Designing a minibinder against a PadR family regulator

The surface this binder covers combines helices, bearing aromatic and aliphatic side chains, with neighbouring strands rich in arginine. It belongs to a PadR family transcriptional regulator from Streptosporangium sp. 'caverna'. All structures and binding outcomes here are computed, and none is an assay result.

Target sequence: MVKMTEATYFILVALLQEPLHGYGIIKRAHEQSSGEVRLPVGTLYSALDRLSETGWVKVEREEIVNGRPRRYYRITDEGVTAVRAEAVRLQRAAFLVIRQIAVMGA

Starting binder, 93 residues: SKKKEKKVKKLIDKIFDKAEKKLFKIADKALKKNKKNKKYLKKNVEQILGNAKDDAKESVAKNPEEALKEAKKMAKMFFAQFLEFILELKNNQ

The binder initially meets the target with its second and third helices. Each candidate edits the best design so far and is compared with it; the starting binder holds that place at the outset.

1. What does F78W, in the third helix, do? It ranks worse. The binder's Phe78 rests against target Tyr23, Ile26 and Val41, while the tryptophan version cannot be placed reliably. The larger ring may not fit this hydrophobic patch.

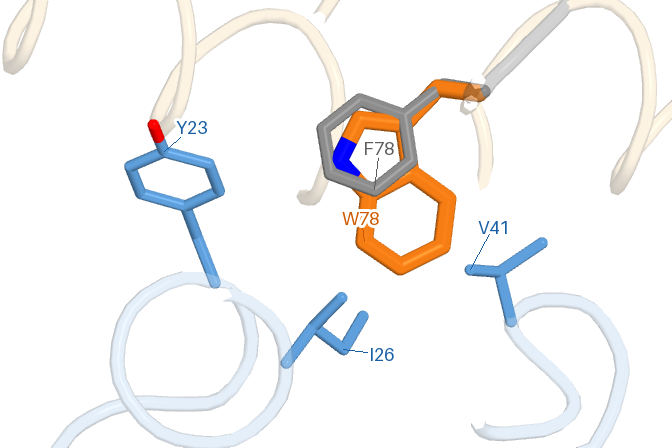
F78W is overlaid on the earlier pose beside Tyr23, Ile26 and Val41, with the old side chain gray, the new one orange and target residues blue. In every panel, a dashed line is a polar contact in that particular model; the text goes by what most predictions agree on, which may be fewer bonds.

2. How does I48H/N51S/D54N/F82M fare? Predicted affinity is lower. Originally, Ile48 touches target Ile26 and Tyr45, Asn51 hydrogen-bonds to target Arg70, Asp54 pairs with target Arg68 and Arg70, and Phe82 meets target Val41. The edits alter both nonpolar and charged contacts, but with the new pose uncertain, none can be singled out.

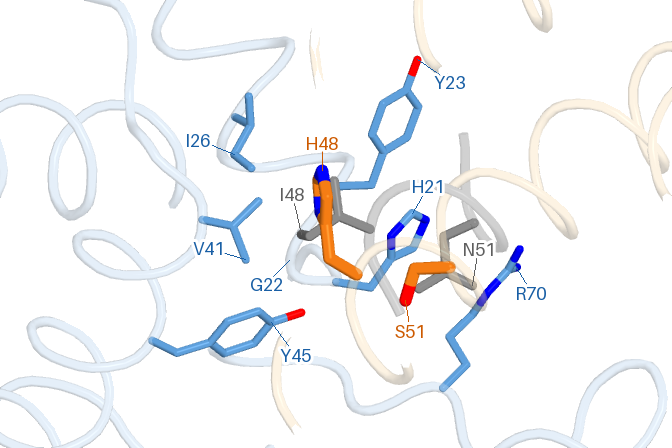
I48H and N51S appear with target His21, Tyr23, Ile26, Tyr45 and Arg70.

3. What happens with F78Y/F82M? The pair is predicted to be harmful. Both binder phenylalanines lie against target Val41, and no dependable arrangement emerges for their replacements. A hydroxyl at 78 may be awkward to bury, or methionine may cover the valine less well.

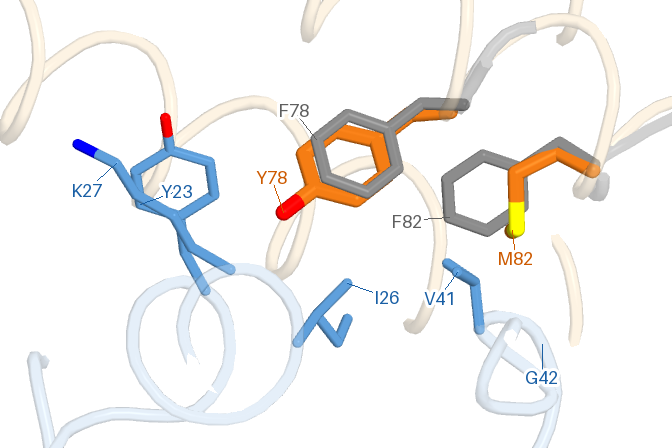
F78Y and F82M are shown near target Tyr23, Ile26 and Val41.

4. Does D54E, in the second helix, matter? The ranking stays about the same, and the edit is not kept. Asp54 hydrogen-bonds to target Asn66 and forms salt bridges with target Arg68 and Arg70. Glutamate preserves the negative charge, which may explain the tolerance, although its own contacts are unresolved.

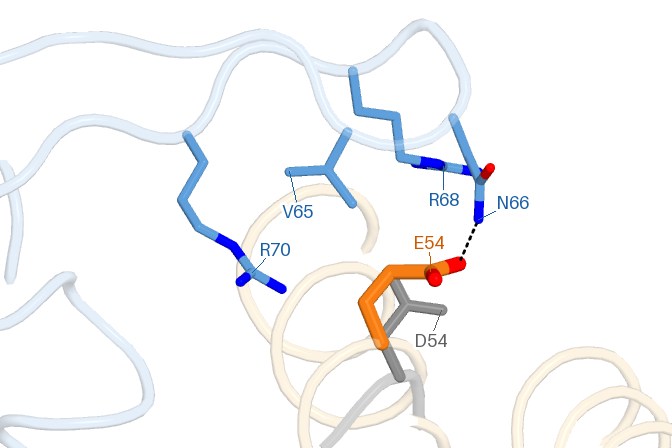
D54E is drawn with target Val65, Asn66, Arg68 and Arg70.

5. What comes of F85L? A predicted loss. The binder's Phe85 lies over target Gly42 and Thr43, and the leucine candidate has no trustworthy pose. A flat ring can suit the backbone exposed at a glycine, but these contacts do not establish why leucine in particular fares worse.

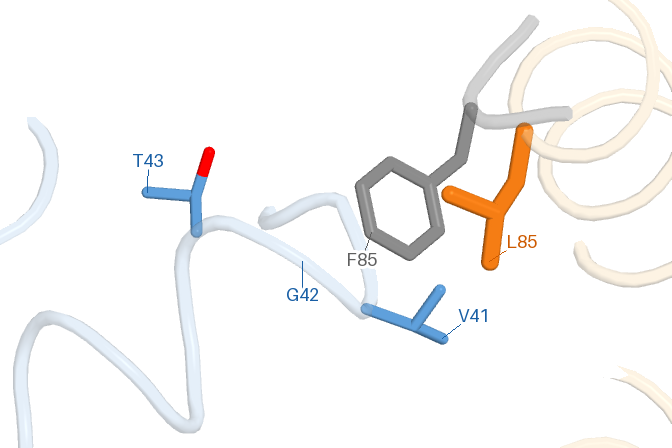
F85L appears beside target Val41, Gly42 and Thr43.

6. What is the effect of A52V? This candidate ranks worse. The binder's Ala52 sits against target Tyr23. The model leaves the new arrangement in doubt, but valine may be too bulky here, and its branched shape also suits a helix less well.

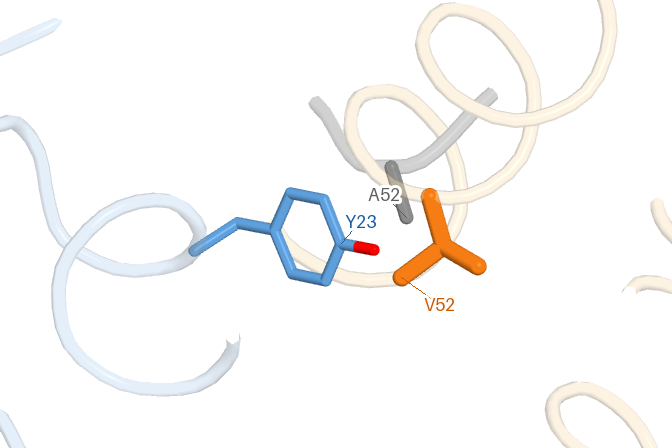
A52V is shown next to target Tyr23.

7. How does A52R/D54R compare? Its predicted affinity is lower. One arginine replaces the small side chain against target Tyr23, and the other reverses a charge facing target Arg68 and Arg70. Crowding and repulsion are both plausible, though there is no reliable pose to check them against.

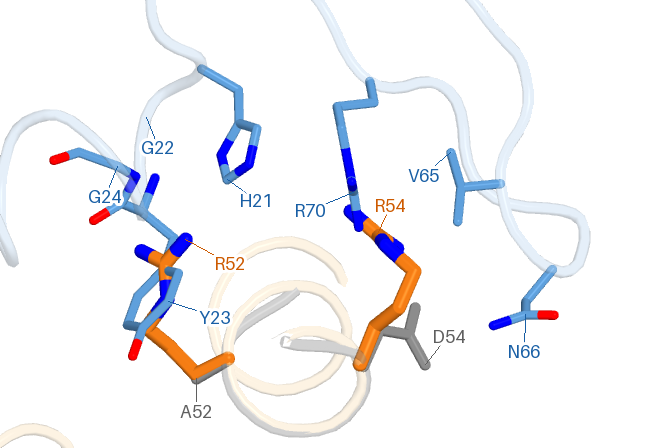
D54R and A52R are overlaid on the earlier pose, near target Tyr23, Asn66 and Arg70.

8. What does N44R/F85N bring? It is predicted to be harmless, with no clear gain, and is set aside. Binder position 44 trades a hydrogen bond to the backbone of target Gly42 for contact with target Tyr45. Asn85 only grazes Gly42, and the binder's Tyr40 loses its bond to that glycine. The new contact may offset these losses.

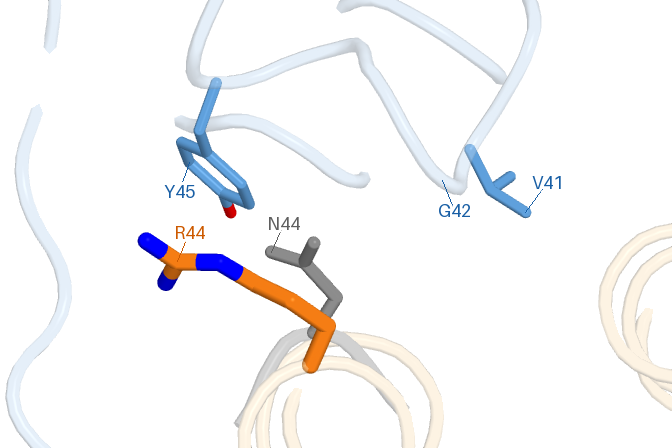
N44R is drawn with target Val41, Gly42 and Tyr45.

9. Where does Y40N/E46M/F78Y/Q81M land? It ranks worse. Before the edits, Tyr40 hydrogen-bonds to target Gly42 and Ser46, Glu46 brushes target Arg68, and Gln81 touches target Arg38 and Val41. Their replacements cannot be located with confidence. F78Y is shared with candidate 3, which makes it a suspect without isolating it.

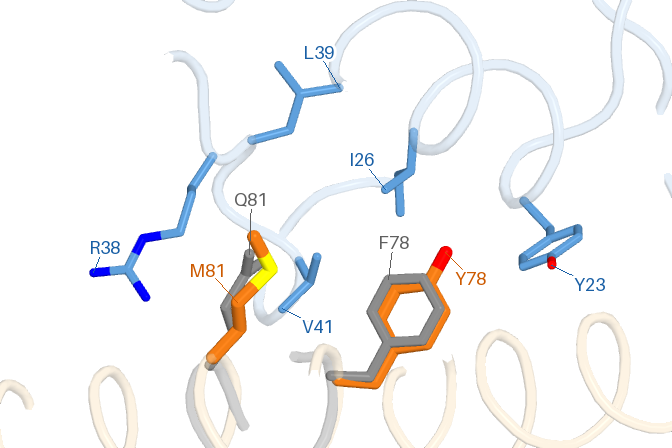
Q81M and F78Y appear with target Tyr23, Ile26, Arg38 and Val41.

10. What follows from A52Q/E70M/F82V/F85G? The result is a predicted loss, with an uncertain pose. The binder's Glu70 scarcely reaches target Lys27, so the other edits seem likelier causes. They add bulk against target Tyr23 and remove the rings covering target Val41, Gly42 and Thr43.

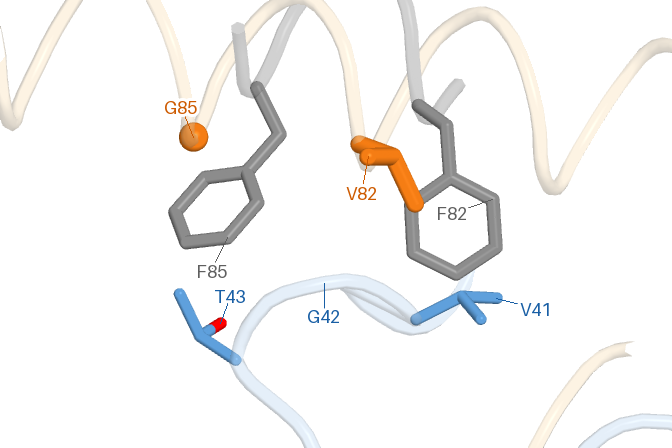
F82V and F85G are shown by target Val41, Gly42 and Thr43.

11. What about Q81M/F85M? Predicted affinity is essentially unchanged, so the starting binder stays. The original residues cover target Arg38 and the stretch from Val41 to Thr43. Flexible methionines might do a similar job, but their placement is unclear. Along with candidate 8, this suggests that phenylalanine at 85 is replaceable in some combinations.

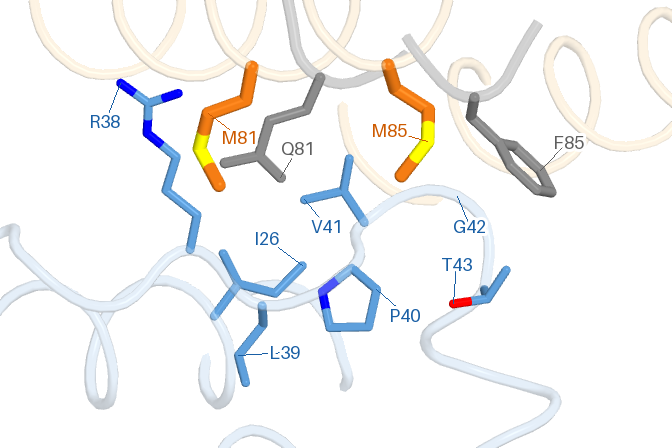
Q81M and F85M are drawn with target Arg38, Val41, Gly42 and Thr43.

12. How does D54E/D55N turn out? It ranks worse. The binder's Asp55 touches target Tyr23 and forms a salt bridge with target Lys27. Since D54E alone made little difference, D55N is the likelier cause. Losing the charge with nothing to compensate could be costly, though no firm pose supports this.

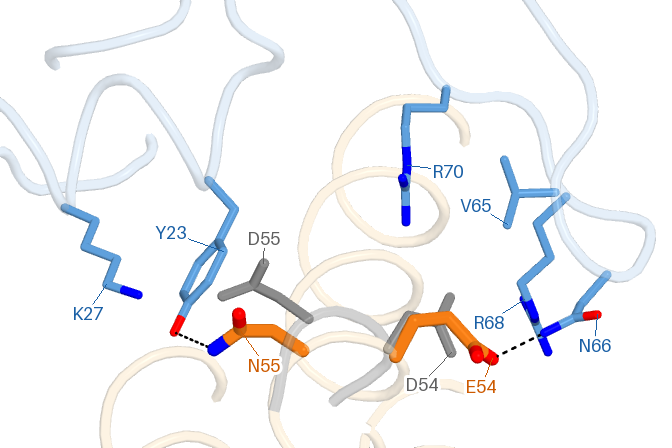
D54E and D55N appear with target Tyr23, Lys27, Asn66, Arg68 and Arg70.

13. What does N44Y do? It ranks better and becomes the best design so far. Asn44 hydrogen-bonded to the backbone of target Gly42, whereas Tyr44 lies against target Tyr45. The binder's Ile48 also gains contact with target Gly22 and Tyr23. Aromatic packing and this closer fit seem to outweigh the hydrogen bonds lost by binder Tyr40 and the contact with Tyr45 lost by binder Gln47.

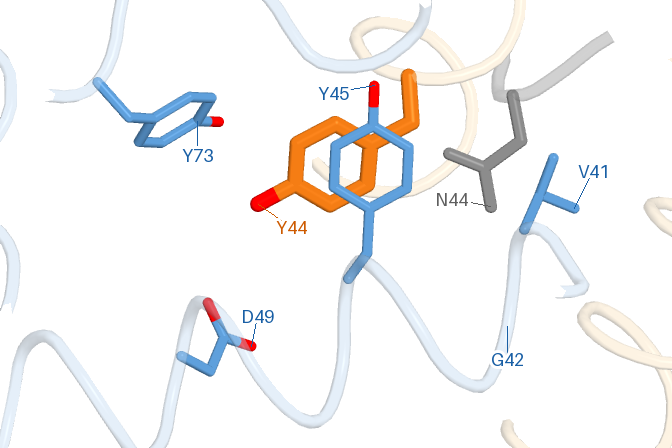
N44Y is shown with target Val41, Gly42, Tyr45 and Asp49.

14. What is the outcome of Y40H/D55W? Predicted affinity is far lower, and the binder's placement becomes doubtful. Tyr40 has no lasting target contact by now, but Asp55 hydrogen-bonds to target Tyr23 and pairs with target Lys27. A bulky tryptophan crowding that site is the more plausible cause, although the edits are not separated.

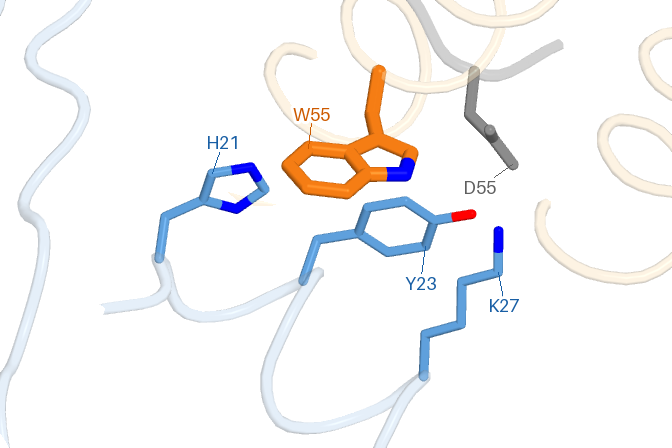
D55W is drawn beside target His21, Tyr23 and Lys27.

15. How does K53A/D54E perform? It ranks far better, and both edits are carried forward. Lys53 held a positive charge near target Arg68, while Ala53 makes no persistent contact. Glu54 keeps the hydrogen bond to target Asn66 but loses the salt bridge to target Arg70. Elsewhere, binder Tyr44 reaches target Val41 and binder Gln47 reaches target Pro69. Relief of charge repulsion is a reasonable explanation, since D54E alone was neutral, though that was on an earlier design.

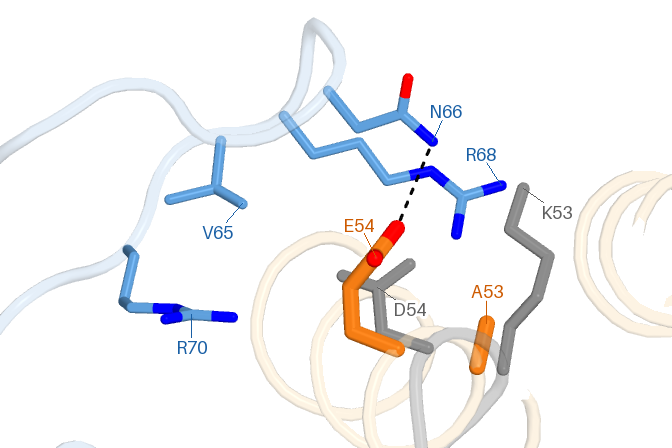
D54E and K53A appear with target Val65, Asn66, Arg68 and Arg70.

16. What results from N51E/D55S? A predicted gain, making this the best design so far. Asn51 hydrogen-bonded to target His21 and Arg70; Glu51 stays against both and bonds instead to the backbone of target Tyr23. Ser55 still touches Tyr23 but gives up its hydrogen bond there and the salt bridge to target Lys27. Binder Tyr44 now bonds to target Asp49 in place of Val41. A carboxylate suits backbone NH groups near the start of a helix, which may compensate for the lost charge pair, but neither edit is tested alone.

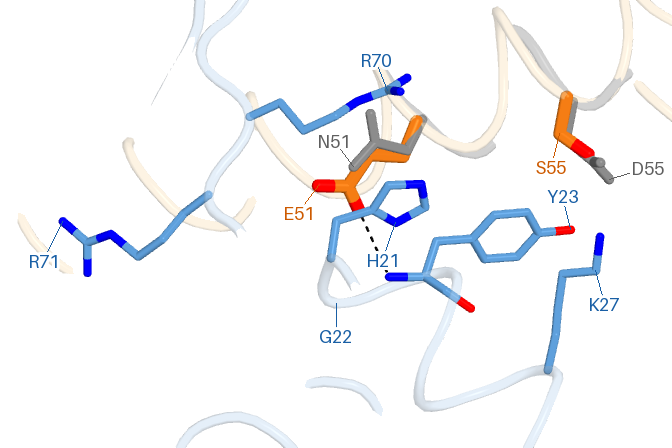
N51E and D55S are shown with target His21, Tyr23, Lys27 and Arg70.

17. Where does E46K/I48G stand? It ranks far worse. Ile48 fills the space among target Gly22, Tyr23, Val41 and Tyr45, whereas glycine only skims Tyr45. Lys46 loses the contact Glu46 had with target Pro69, and binder Glu51 no longer nestles against target Tyr23 and Arg70. Emptying a central hydrophobic site probably hurts, and added positive charge near the arginine-rich strands may contribute.

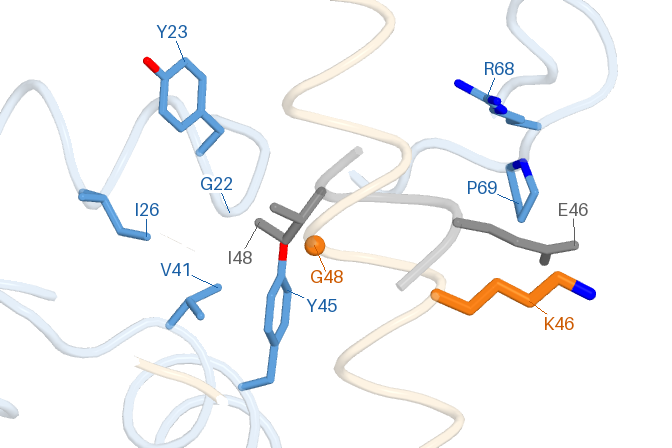
I48G and E46K are drawn with target Gly22, Tyr23, Val41, Tyr45 and Pro69.

18. What does Q47L/A56I/L68I/M74T achieve? The set is predicted to be helpful and is kept. Gln47 touched target Pro69, and Leu47 extends that contact to target Arg70 and Arg71. Binder Ile56 and Thr74 merely brush target Tyr23, and binder Ile68 has no regular target contact. Binder Glu51 adds bonds to the backbone of target Gly22 and Arg71, while Asp13 replaces Glu20 as a partner for target Arg68. Leucine's fit along the strand may help, but the gain belongs to the whole set.

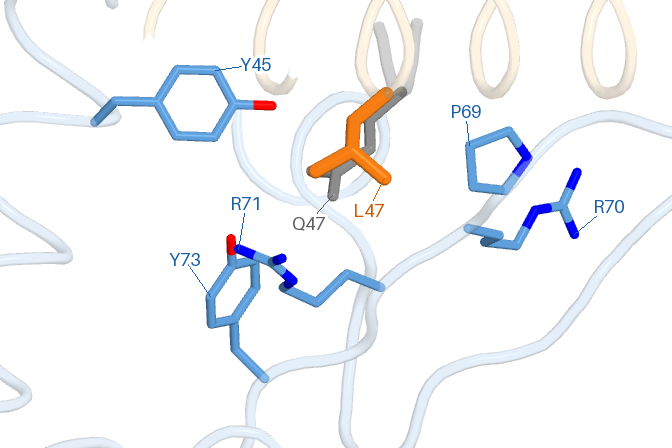
Q47L appears with target Tyr45, Pro69, Arg70 and Arg71.

19. What happens with Y44I/A52K? Predicted affinity is far lower, and no convincing pose is found. Isoleucine lacks both the ring that Tyr44 lays against target Tyr45 and the hydroxyl it offers target Asp49. Lysine puts a long, charged chain where Ala52 meets target Tyr23. Either could account for the drop.

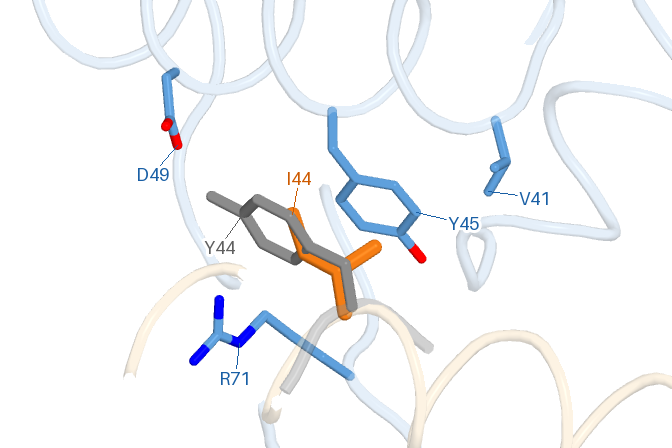
Y44I is shown with target Val41, Tyr45, Asp49 and Arg71.

The best design overall is candidate 18, carrying N44Y/Q47L/N51E/K53A/D54E/D55S/A56I/L68I/M74T. It ranks far better than the start, and its interface is predicted with confidence.

Final binder: SKKKEKKVKKLIDKIFDKAEKKLFKIADKALKKNKKNKKYLKKYVELILGEAAESIKESVAKNPEEAIKEAKKTAKMFFAQFLEFILELKNNQ

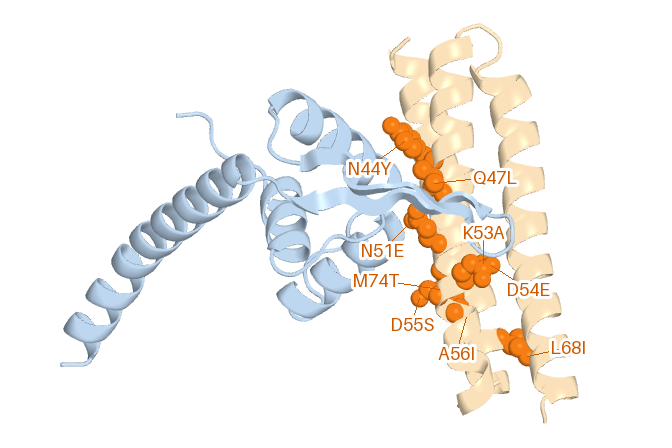
The final complex has the target in pale blue, the binder in pale orange and side chains that differ from the start as orange spheres.

The predictions favor a hydrophobic centre over target Tyr23, Ile26, Val41 and Tyr45, supplied by binder Ile48, Phe78 and Phe82. Beside it, they favor tyrosine at binder position 44, which packs against target Tyr45 and bonds to Asp49. Binder Leu47 lies along target Pro69 to Arg71, and Phe85 covers target Gly42, though position 85 appears more tolerant. Small residues, Ala52 and Ser55, suit the approach to target Tyr23.

Toward the arginine-rich strands, the predictions favor acidic side chains. Binder Glu51 bonds to the target backbone, Glu54 engages target Asn66 and Arg68, and Asp13 and Asp17 also pair with Arg68. Apparently best avoided are bulk at binder positions 52 and 55, a larger or more polar ring at 78, loss of the hydrophobic side chain at 48, and positive charge at 46, 53 or 54. Many of these preferences rest on combined edits or uncertain poses, so they remain inferences.